# Designing a minibinder against an enoyl-CoA hydratase/isomerase family protein

The target is an enoyl-CoA hydratase/isomerase family protein from a Chloroflexota bacterium.

Target sequence: MRTDFQNMLVEQDESVVTLTMNRPDVLNAINTLMLEELTEAVEAAAHNDAIRCVVLAGAGQAFGAGQDLTEFGSAHAGSQPLKVSEHLAKYHRLILGICHMPKPVIAAIQGVATGISLNIALAWMRRPGHWRSGWQTDPLAHIGSSKSLCTNR

Starting binder sequence: DDDDEELEEKFIILATLIDFLRELIRYLRENPDSDGRENIIEAIRYVRRKIREVREEIRELLRRR

Folding the sequences together gives this model.
């Protein structure tokens, strides 16, 4: 798995990989590059049989303050404008990738977790939607320990 | 059921679009002099259109059941 990301840290301990959002000076607001890096790492973890559990974390005081919308500023005027359609497609790819991951994706939340950061944190735990809740079995209710989710899989 | 999974994915996409729209509107309100203001207004217009499209896709899936 790649480990030289600019806005994210990757740490692997045996079969558990931790993906840490690393823009603490802006409370880990998600810019385009971080979104791309998160998606790449999540997809790599999904296809790596040595990884059995993913932990999402945030560096510093907060887990994540949501979308970084300063990217719409004039600092991008000298390059191609931010294409919202491409940005949203990346965001949906990440969320659905987490929802469908056949391995636990557990968020280690501290401080603020709002907006799309909270959606990312909760994506795996919410993978069966409210509409499908009547089809789930009750055995999932007793598998609440994070150690159990990460070690017994 | 594959049809239930497709519907669930559409609801997830719809929820993320609504949350993103709220973030755009809040940013515009809190940063009225932002030099990215026109880009954010265009993004709001785009996201509102996508929400309408996804709602229609959900309605079609519900009719097929």
């Amino acid at each position: 798995m790649r480990t030289d990301f600019q806005n994210m840290l990757v740490e692997q301990d045996e079969s558990v990989v931790t993906l840490t959002m690393n823009r603490p000076d802006v409370l880990n607001a998600i810019n385009t590059l971080m979104l791309e890096e998160l998606t790449e790492a999540v997809e790599a973890a999904a296809h790596n049989d040595a990884i059995r559990c993913v932990v999402l974390a945030g560096a510093g005081q907060a887990f994540g303050a949501g979308q970084d919308l300063t990217e719409f500023g004039s600092a991008h005027a000298g390059s191609q404008p931010l294409k919202v359609s491409e940005h949203l497609a990346k965001y949906h790819r990440l969320i659905l990738g987490i929802c469908h991951m056949p391995k636990p994706v557990i968020a280690a939340i501290q401080g603020v977790a709002t907006g799309i950061s909270l959606n990312i944190a909760l994506a795996w735990m919410r993978r069966p939607g409210h509409w499908r809740s009547g089809w789930q079995t009750d055995p999932l209710a007793h598998i609440g320990s994070s150690k159990s989710l990460c070690t017994n899989r | 059921d594959d049809d239930d999974e497709e519907l669930e994915e559409k609801f997830i996409i719809l929820a993320t679009l609504i949350d993103f729209l709220r973030e755009l509107i809040r940013y515009l309100r809190e940063n009225p002099d932002s030099d990215g203001r026109e880009n954010i207004i265009e993004a709001i217009r785009y996201v509102r259109r996508k929400i309408r499209e996804v709602r229609e896709e959900i309605r079609e899936l519900l009719r097929r059941r």

All structures and binding effects described here are predicted by computation, and none has been measured.

## 1. F11Q and E38Q

The first candidate makes the replacements F11Q in the binder's first helix and E38Q in its second, and is predicted to bind more tightly than the starting design. Neither position has a steady target contact before or after, so the cause is unclear. Elsewhere, binder Glu8 trades a hydrogen bond to the backbone of target Gly129 for a salt bridge with Arg127, and binder Glu23 gains contact with Gly115. This candidate becomes the template, the best design so far, on which further replacements are made.

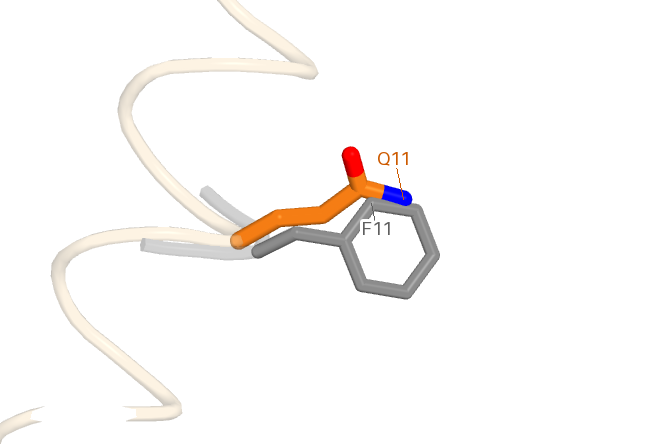
Close-up of F11Q, with the old side chain gray and the new one orange; target residues, blue in close-ups, are too distant to be drawn here. The close-ups each come from a single predicted structure, whose polar contacts are dashed; the text counts only contacts that most of the models share.

## 2. L24I and E42Q

With L24I in the first helix and E42Q in the second, predicted affinity is essentially unchanged. Leu24 rests against target Leu69, and the similarly hydrophobic isoleucine reaches both Leu69 and Phe72. Position 42 has no lasting target contact in either form. Neither replacement is kept.

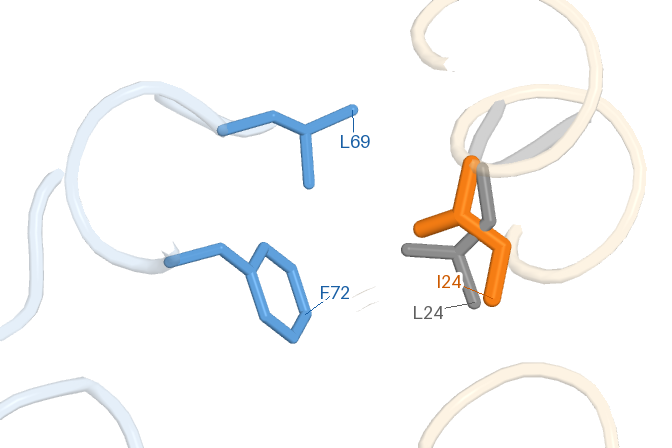
L24I beside target Leu69 and Phe72.

## 3. N39L

Replacing Asn39 in the second helix, N39L, gives a poorer predicted binder. The asparagine only grazes target Phe72 in this template, whereas leucine packs against it. Meanwhile, binder Thr16 exchanges its hydrogen bond to target His92 for simple packing. Losing the polar amide at position 39 may cost more than the added hydrophobic contact returns. The template keeps Asn39.

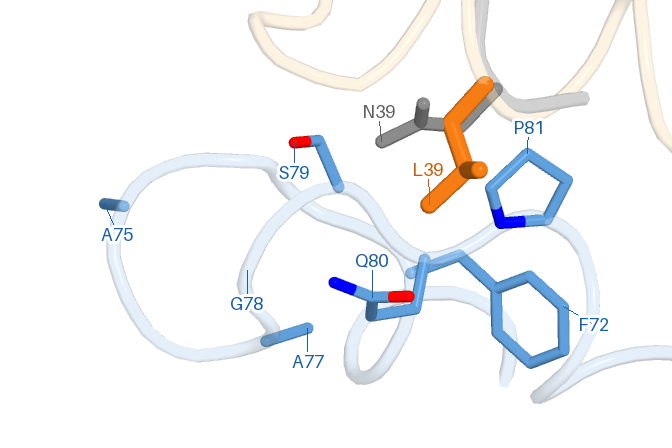
N39L with target Phe72, Ala75 and Ala77 through Pro81.

## 4. D35P

The replacement D35P, in the loop between the binder's helices, makes little difference to predicted binding. Asp35 brushes target Gly73, and proline brushes Ala75 instead. Proline restricts the backbone and removes a charge, but this lightly engaged position appears to tolerate both changes. The template stands.

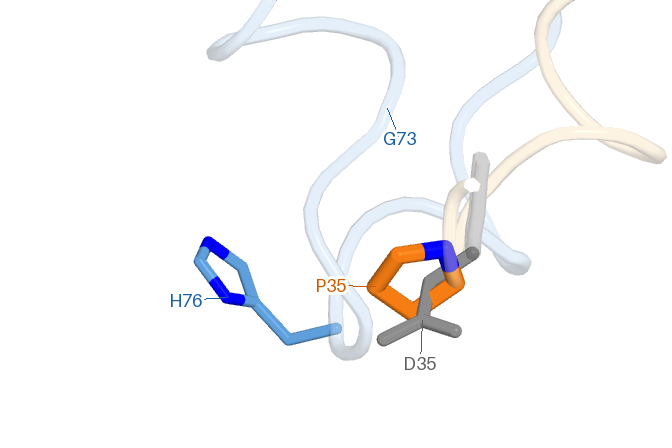
D35P near target Gly73 and His76.

## 5. E9D

Predicted affinity rises with E9D, which shortens an acidic side chain in the first helix. Glu9 packs against target Leu96 and His100 and forms a hydrogen bond with the histidine. Aspartate gives up the packing on His100, keeps the other interactions and adds a salt bridge to target Arg127. Binder Glu5 also pairs with that arginine. The shorter side chain may place its carboxylate more favorably between His100 and Arg127. Asp9 is carried forward in the new template.

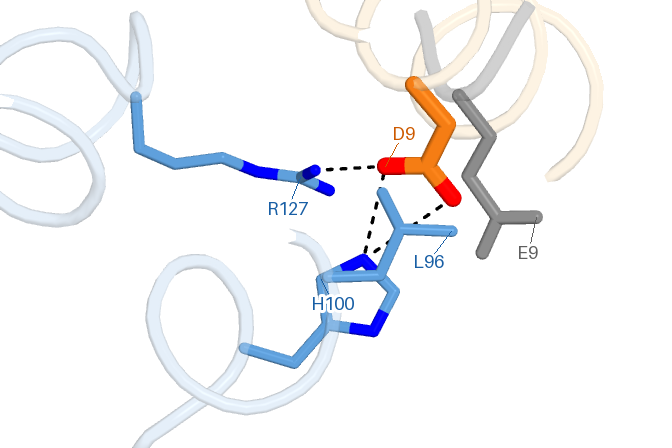
E9D with target Leu96, His100 and Arg127.

## 6. I40Y

The candidate carrying I40Y in the second helix is predicted to bind about as well as the template. Ile40 contacts target Phe72. Tyrosine extends this packing to Leu69 and Gly73 and forms hydrogen bonds to the backbone of both, while binder Asp19 loses its packing on target Asn119. The new bonds may simply offset the cost of removing water from the polar groups involved. Ile40 stays.

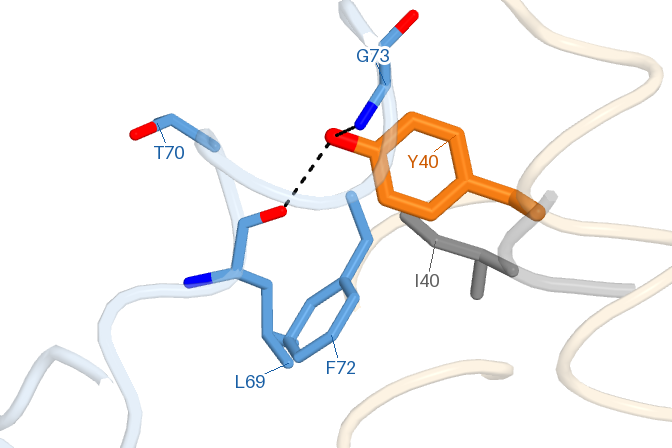
I40Y among target Leu69, Thr70, Phe72 and Gly73.

## 7. E5R

E5R reverses a charge near the start of the first helix, and predicted affinity holds steady. Glu5 lies against target His100 and forms a salt bridge with Arg127. Arginine keeps the His100 contact and adds a hydrogen bond to it, but brings a positive charge close to Arg127, which also loses its bridge to binder Asp9. Elsewhere, binder Ile12 gains contact with Leu96, and Thr16 loses contact with Asn119. The salt bridges therefore seem dispensable, or at least easily compensated. The replacement is not adopted.

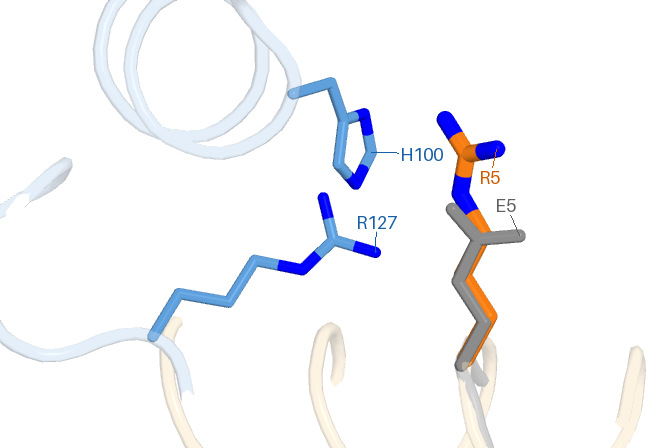
E5R beside target His100 and Arg127.

## 8. G36A and A43R

Combining G36A in the loop with A43R in the second helix leaves predicted binding much as it was. Gly36 skims target Phe72 and Gly73, whereas alanine sits against Phe72. Arg43 retains the contacts of Ala43 with Phe72 and Val84, and its long side chain forms hydrogen bonds to His87 and the Leu82 backbone.

Other contacts shift too. Binder Phe20 gains target Tyr91, for example, while Thr16 loses Ile95 and Asn119, and Ile40 loses Phe72. Gains and losses may cancel, but the two replacements cannot be judged separately. Neither enters the template.

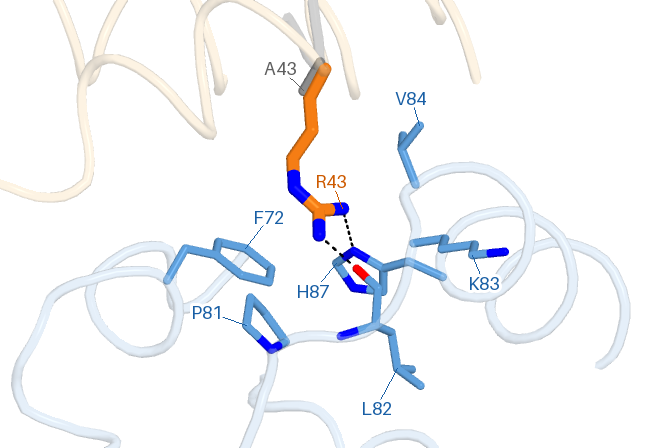
A43R with target Phe72, Pro81 through Val84, and His87.

## 9. L24A

Trimming the first-helix side chain with L24A has no clear effect on predicted affinity. In this template Leu24 contacts target Leu69 and Phe72, while alanine hardly reaches Leu69. Binder Phe20 picks up contact with Leu69 and may partly compensate, although Leu17 loses Leu88, and Thr16 and Asp19 lose their packing on Asn119. Together with the isoleucine result, this suggests that position 24 has no strict size requirement. Leu24 remains.

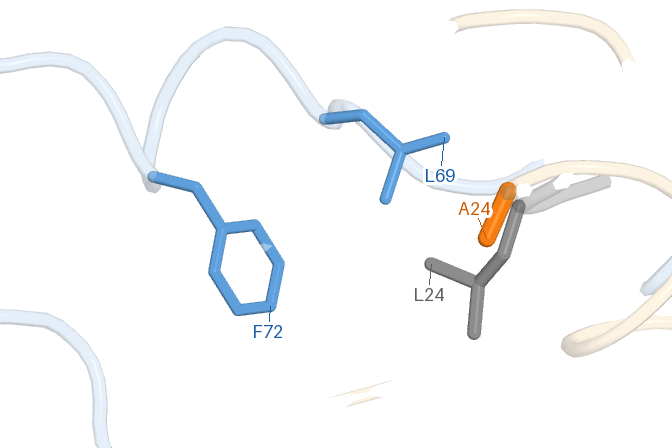
L24A next to target Leu69 and Phe72.

## 10. T16S and F20Y

A candidate with T16S and F20Y, both in the first helix, is neither a better nor a poorer predicted binder. Serine preserves the hydrogen bond from Thr16 to target His92, but packs against Tyr91 in place of Ile95 and Asn119. Tyrosine keeps the contacts of Phe20 with Gln67, His87 and Leu88, adds Val84 and Tyr91, and forms a hydrogen bond to His87. The pair conserves a hydroxyl at position 16 and an aromatic ring at position 20, which may be why it is tolerated. The template is unchanged.

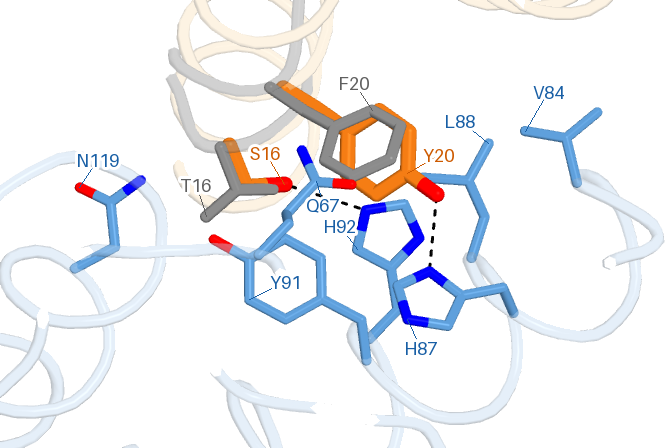
T16S and F20Y with target Gln67, Val84, His87, Leu88, Tyr91, His92 and Asn119.

## 11. D35E

Lengthening the loop's acidic side chain by D35E yields similar predicted affinity. In the current template, Asp35 packs on target Gly73 and forms a hydrogen bond with Ser74. Glutamate loses that bond and makes only glancing contact with Gly73 and Ala75, so the bond appears to contribute little. Asp35 is retained.

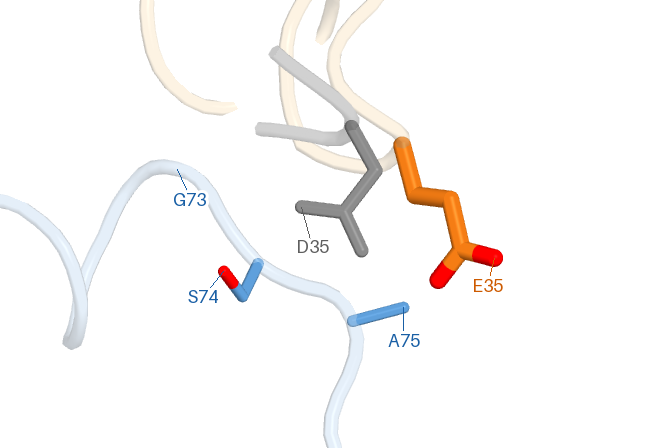
D35E near target Gly73, Ser74 and Ala75.

## 12. D35K

D35K puts a positive charge at the same position, and predicted binding stays level. Lysine lacks the hydrogen bond to target Ser74 and only brushes Gly73, while binder Asp19 loses its packing on Asn119. Since proline, glutamate and lysine all perform like aspartate, neither charge nor shape seems important here. The template again keeps Asp35.

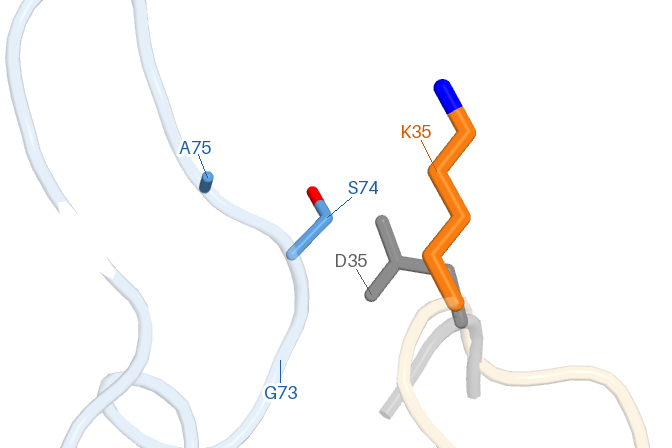
D35K near target Gly73, Ser74 and Ala75.

## 13. I13Q

The I13Q candidate, altered in the first helix, is predicted to bind more weakly. Ile13 packs against target His92 and Leu96, but glutamine retains only His92. The salt bridge from binder Asp9 to Arg127 and the contact of Thr16 with Asn119 also disappear. Both were lost without penalty in E5R, so the likelier cause is that a polar amide covers the hydrophobic surface of Leu96 poorly. Ile13 stays.

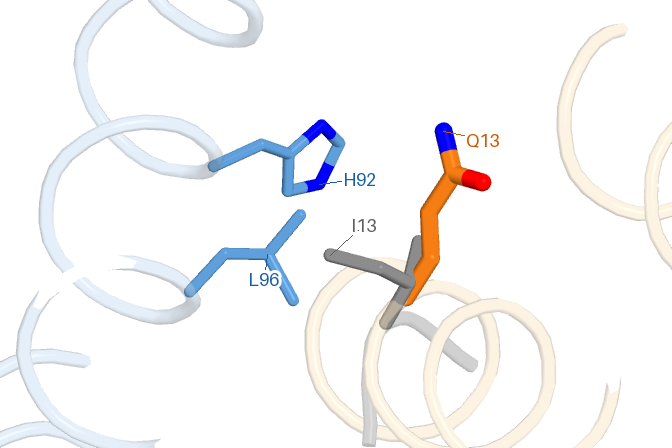
I13Q beside target His92 and Leu96.

## 14. V47Y

With V47Y in the second helix, predicted affinity falls. Val47 lies just within reach of target Val84 and Leu88, and tyrosine packs against both. The contacts of the first helix change as well: Phe20 gains target Tyr91 and Glu23 gains a hydrogen bond to Gln67, but Thr16 loses Ile95 and Asn119, and Leu17 loses His92. The bulky ring may improve its own packing while disturbing the fit of the neighboring helix. The replacement is discarded.

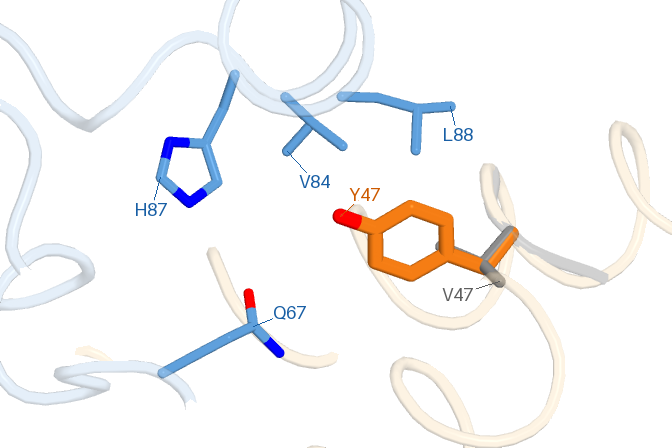
V47Y with target Gln67, Val84, His87 and Leu88.

## 15. F20L

F20L removes an aromatic ring from the first helix and produces a poorer predicted binder. Phe20 contacts target Gln67, His87 and Leu88. Leucine keeps Gln67 and Leu88 but misses His87, and binder Asp19 loses its packing on Asn119. Given that the candidate containing Tyr20 matched the template, a broad, flat ring probably fills this site better than a smaller branched chain. Phe20 is kept.

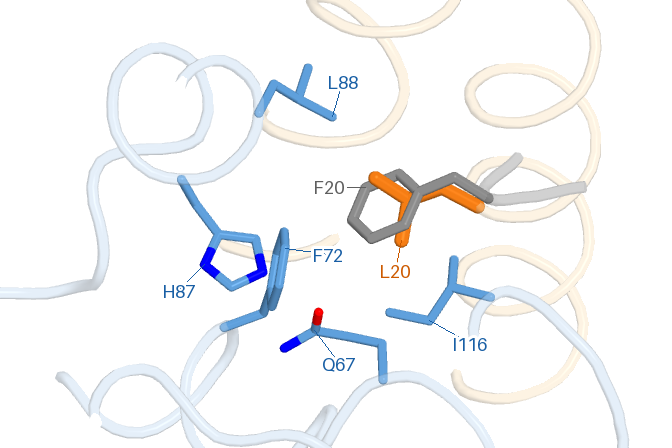
F20L among target Gln67, Phe72, His87, Leu88 and Ile116.

## 16. G36I

The loop replacement G36I leaves predicted affinity about the same. Isoleucine turns the faint contacts of Gly36 with target Phe72 and Gly73 into fuller packing, while binder Asp19 loses its packing on Asn119. As in the candidate containing Ala36, there seems to be room for a side chain but little reward for adding one. Gly36 remains.

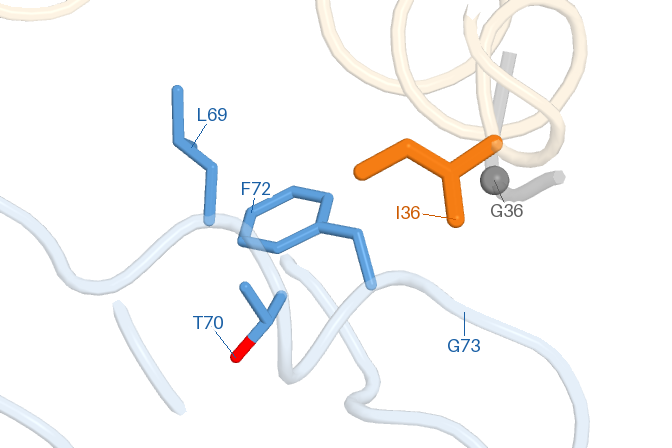
G36I with target Leu69, Thr70, Phe72 and Gly73.

## 17. D19N

D19N exchanges a carboxylate for an amide in the first helix, and the candidate is predicted to bind more tightly. Asp19 packs against target Asn119 and forms a hydrogen bond with it. Asparagine keeps both interactions, and adds packing on Gly115 and a hydrogen bond to its backbone. An amide can donate hydrogen bonds, which a charged carboxylate cannot, and is less costly to bury. Either property could explain the gain.

Nearby, the backbone of binder Ala15 forms a hydrogen bond to Asn119, and Thr16 shifts from Asn119 to Ile116. Phe20 loses His87 and Asp9 loses its bridge to Arg127, so neither contact appears essential. This candidate becomes the template.

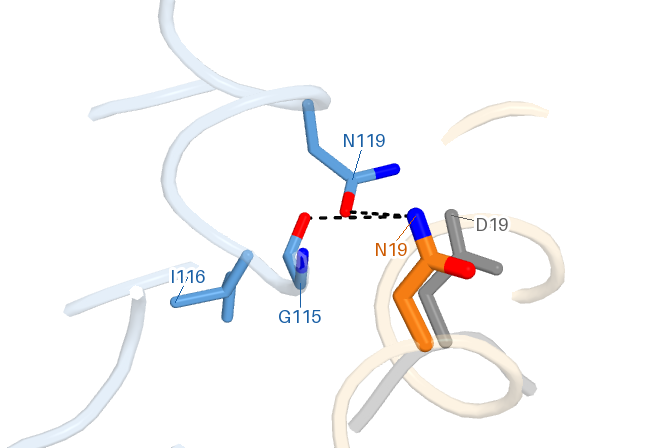
D19N with target Gly115, Ile116 and Asn119.

## 18. E23Q and R45E

Predicted binding shows no appreciable change with E23Q in the first helix and R45E in the second. Glu23 packs against target Gly66 and Gly115 and forms hydrogen bonds to the backbone of Gln67 and Ile116. Glutamine bonds to the backbone of Ala65 and Gln67 and packs against Gly66, Gln67 and Leu69, apparently exchanging one workable arrangement for another. Position 45 has no steady target contact with either charge. Neither replacement is carried forward.

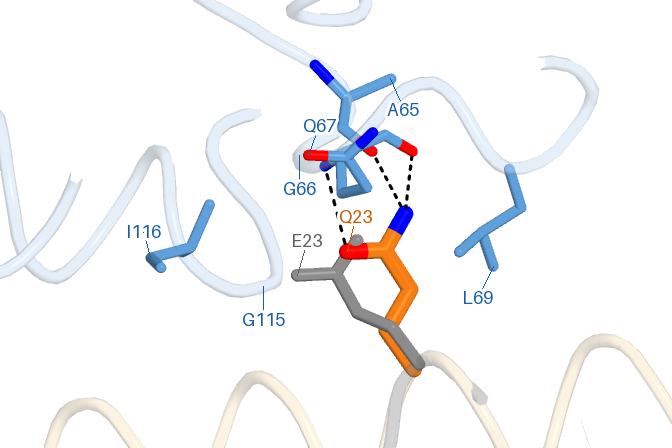
E23Q with target Ala65, Gly66, Gln67, Leu69, Gly115 and Ile116.

## The resulting design

The best design overall is candidate 17, which carries E9D, F11Q, D19N and E38Q. It is a far better predicted binder than the starting design, and its interface is modelled with confidence.

Final binder sequence: DDDDEELEDKQIILATLINFLRELIRYLRENPDSDGRQNIIEAIRYVRRKIREVREEIRELLRRR

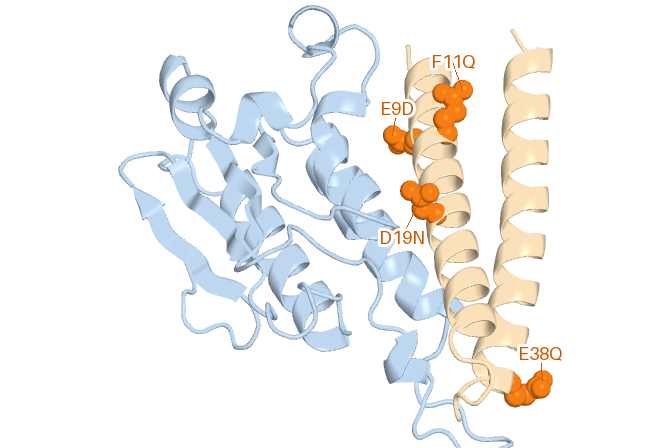
The whole final complex, with the target pale blue, the binder pale orange and the side chains that differ from the start shown as orange spheres.

## What the target wants from a binder

The predictions favor a first helix that combines hydrophobic packing with well-placed polar groups. Position 13 is best served by a hydrophobic side chain against target His92 and Leu96, and position 20 by an aromatic ring against Gln67 and Leu88. Binder Ile12, Thr16 and Leu17 extend this packing along target Leu88, His92, Ile95, Leu96 and Cys99. Among the polar positions, 9 favors the short acid aspartate beside target His100, and 19 favors the neutral amide asparagine beside Gly115 and Asn119. Glu23 bonds to the nearby target backbone, although its charge may be unnecessary. Glutamines at 11 and 38 are favored as a pair, for reasons the contacts do not reveal.

The second helix covers target Phe72, Val84, Ser85 and Leu88 through Asn39, Ile40, Ala43 and Tyr46. Here the predictions favor retaining polar Asn39, which forms a hydrogen bond to the Phe72 backbone in the final model, and compact Val47. Binder positions 5, 24, 35, 36 and 40 tolerate the changes tried without a predicted gain.

The replacements to avoid are polar glutamine at 13, nonaromatic leucine at 20, hydrophobic leucine at 39 and bulky tyrosine at 47. Extra contact alone is a poor guide for this target: enlarged side chains repeatedly touch more of its surface without raising predicted affinity, whereas small adjustments to the length or charge of a polar residue already at the interface do raise it at positions 9 and 19.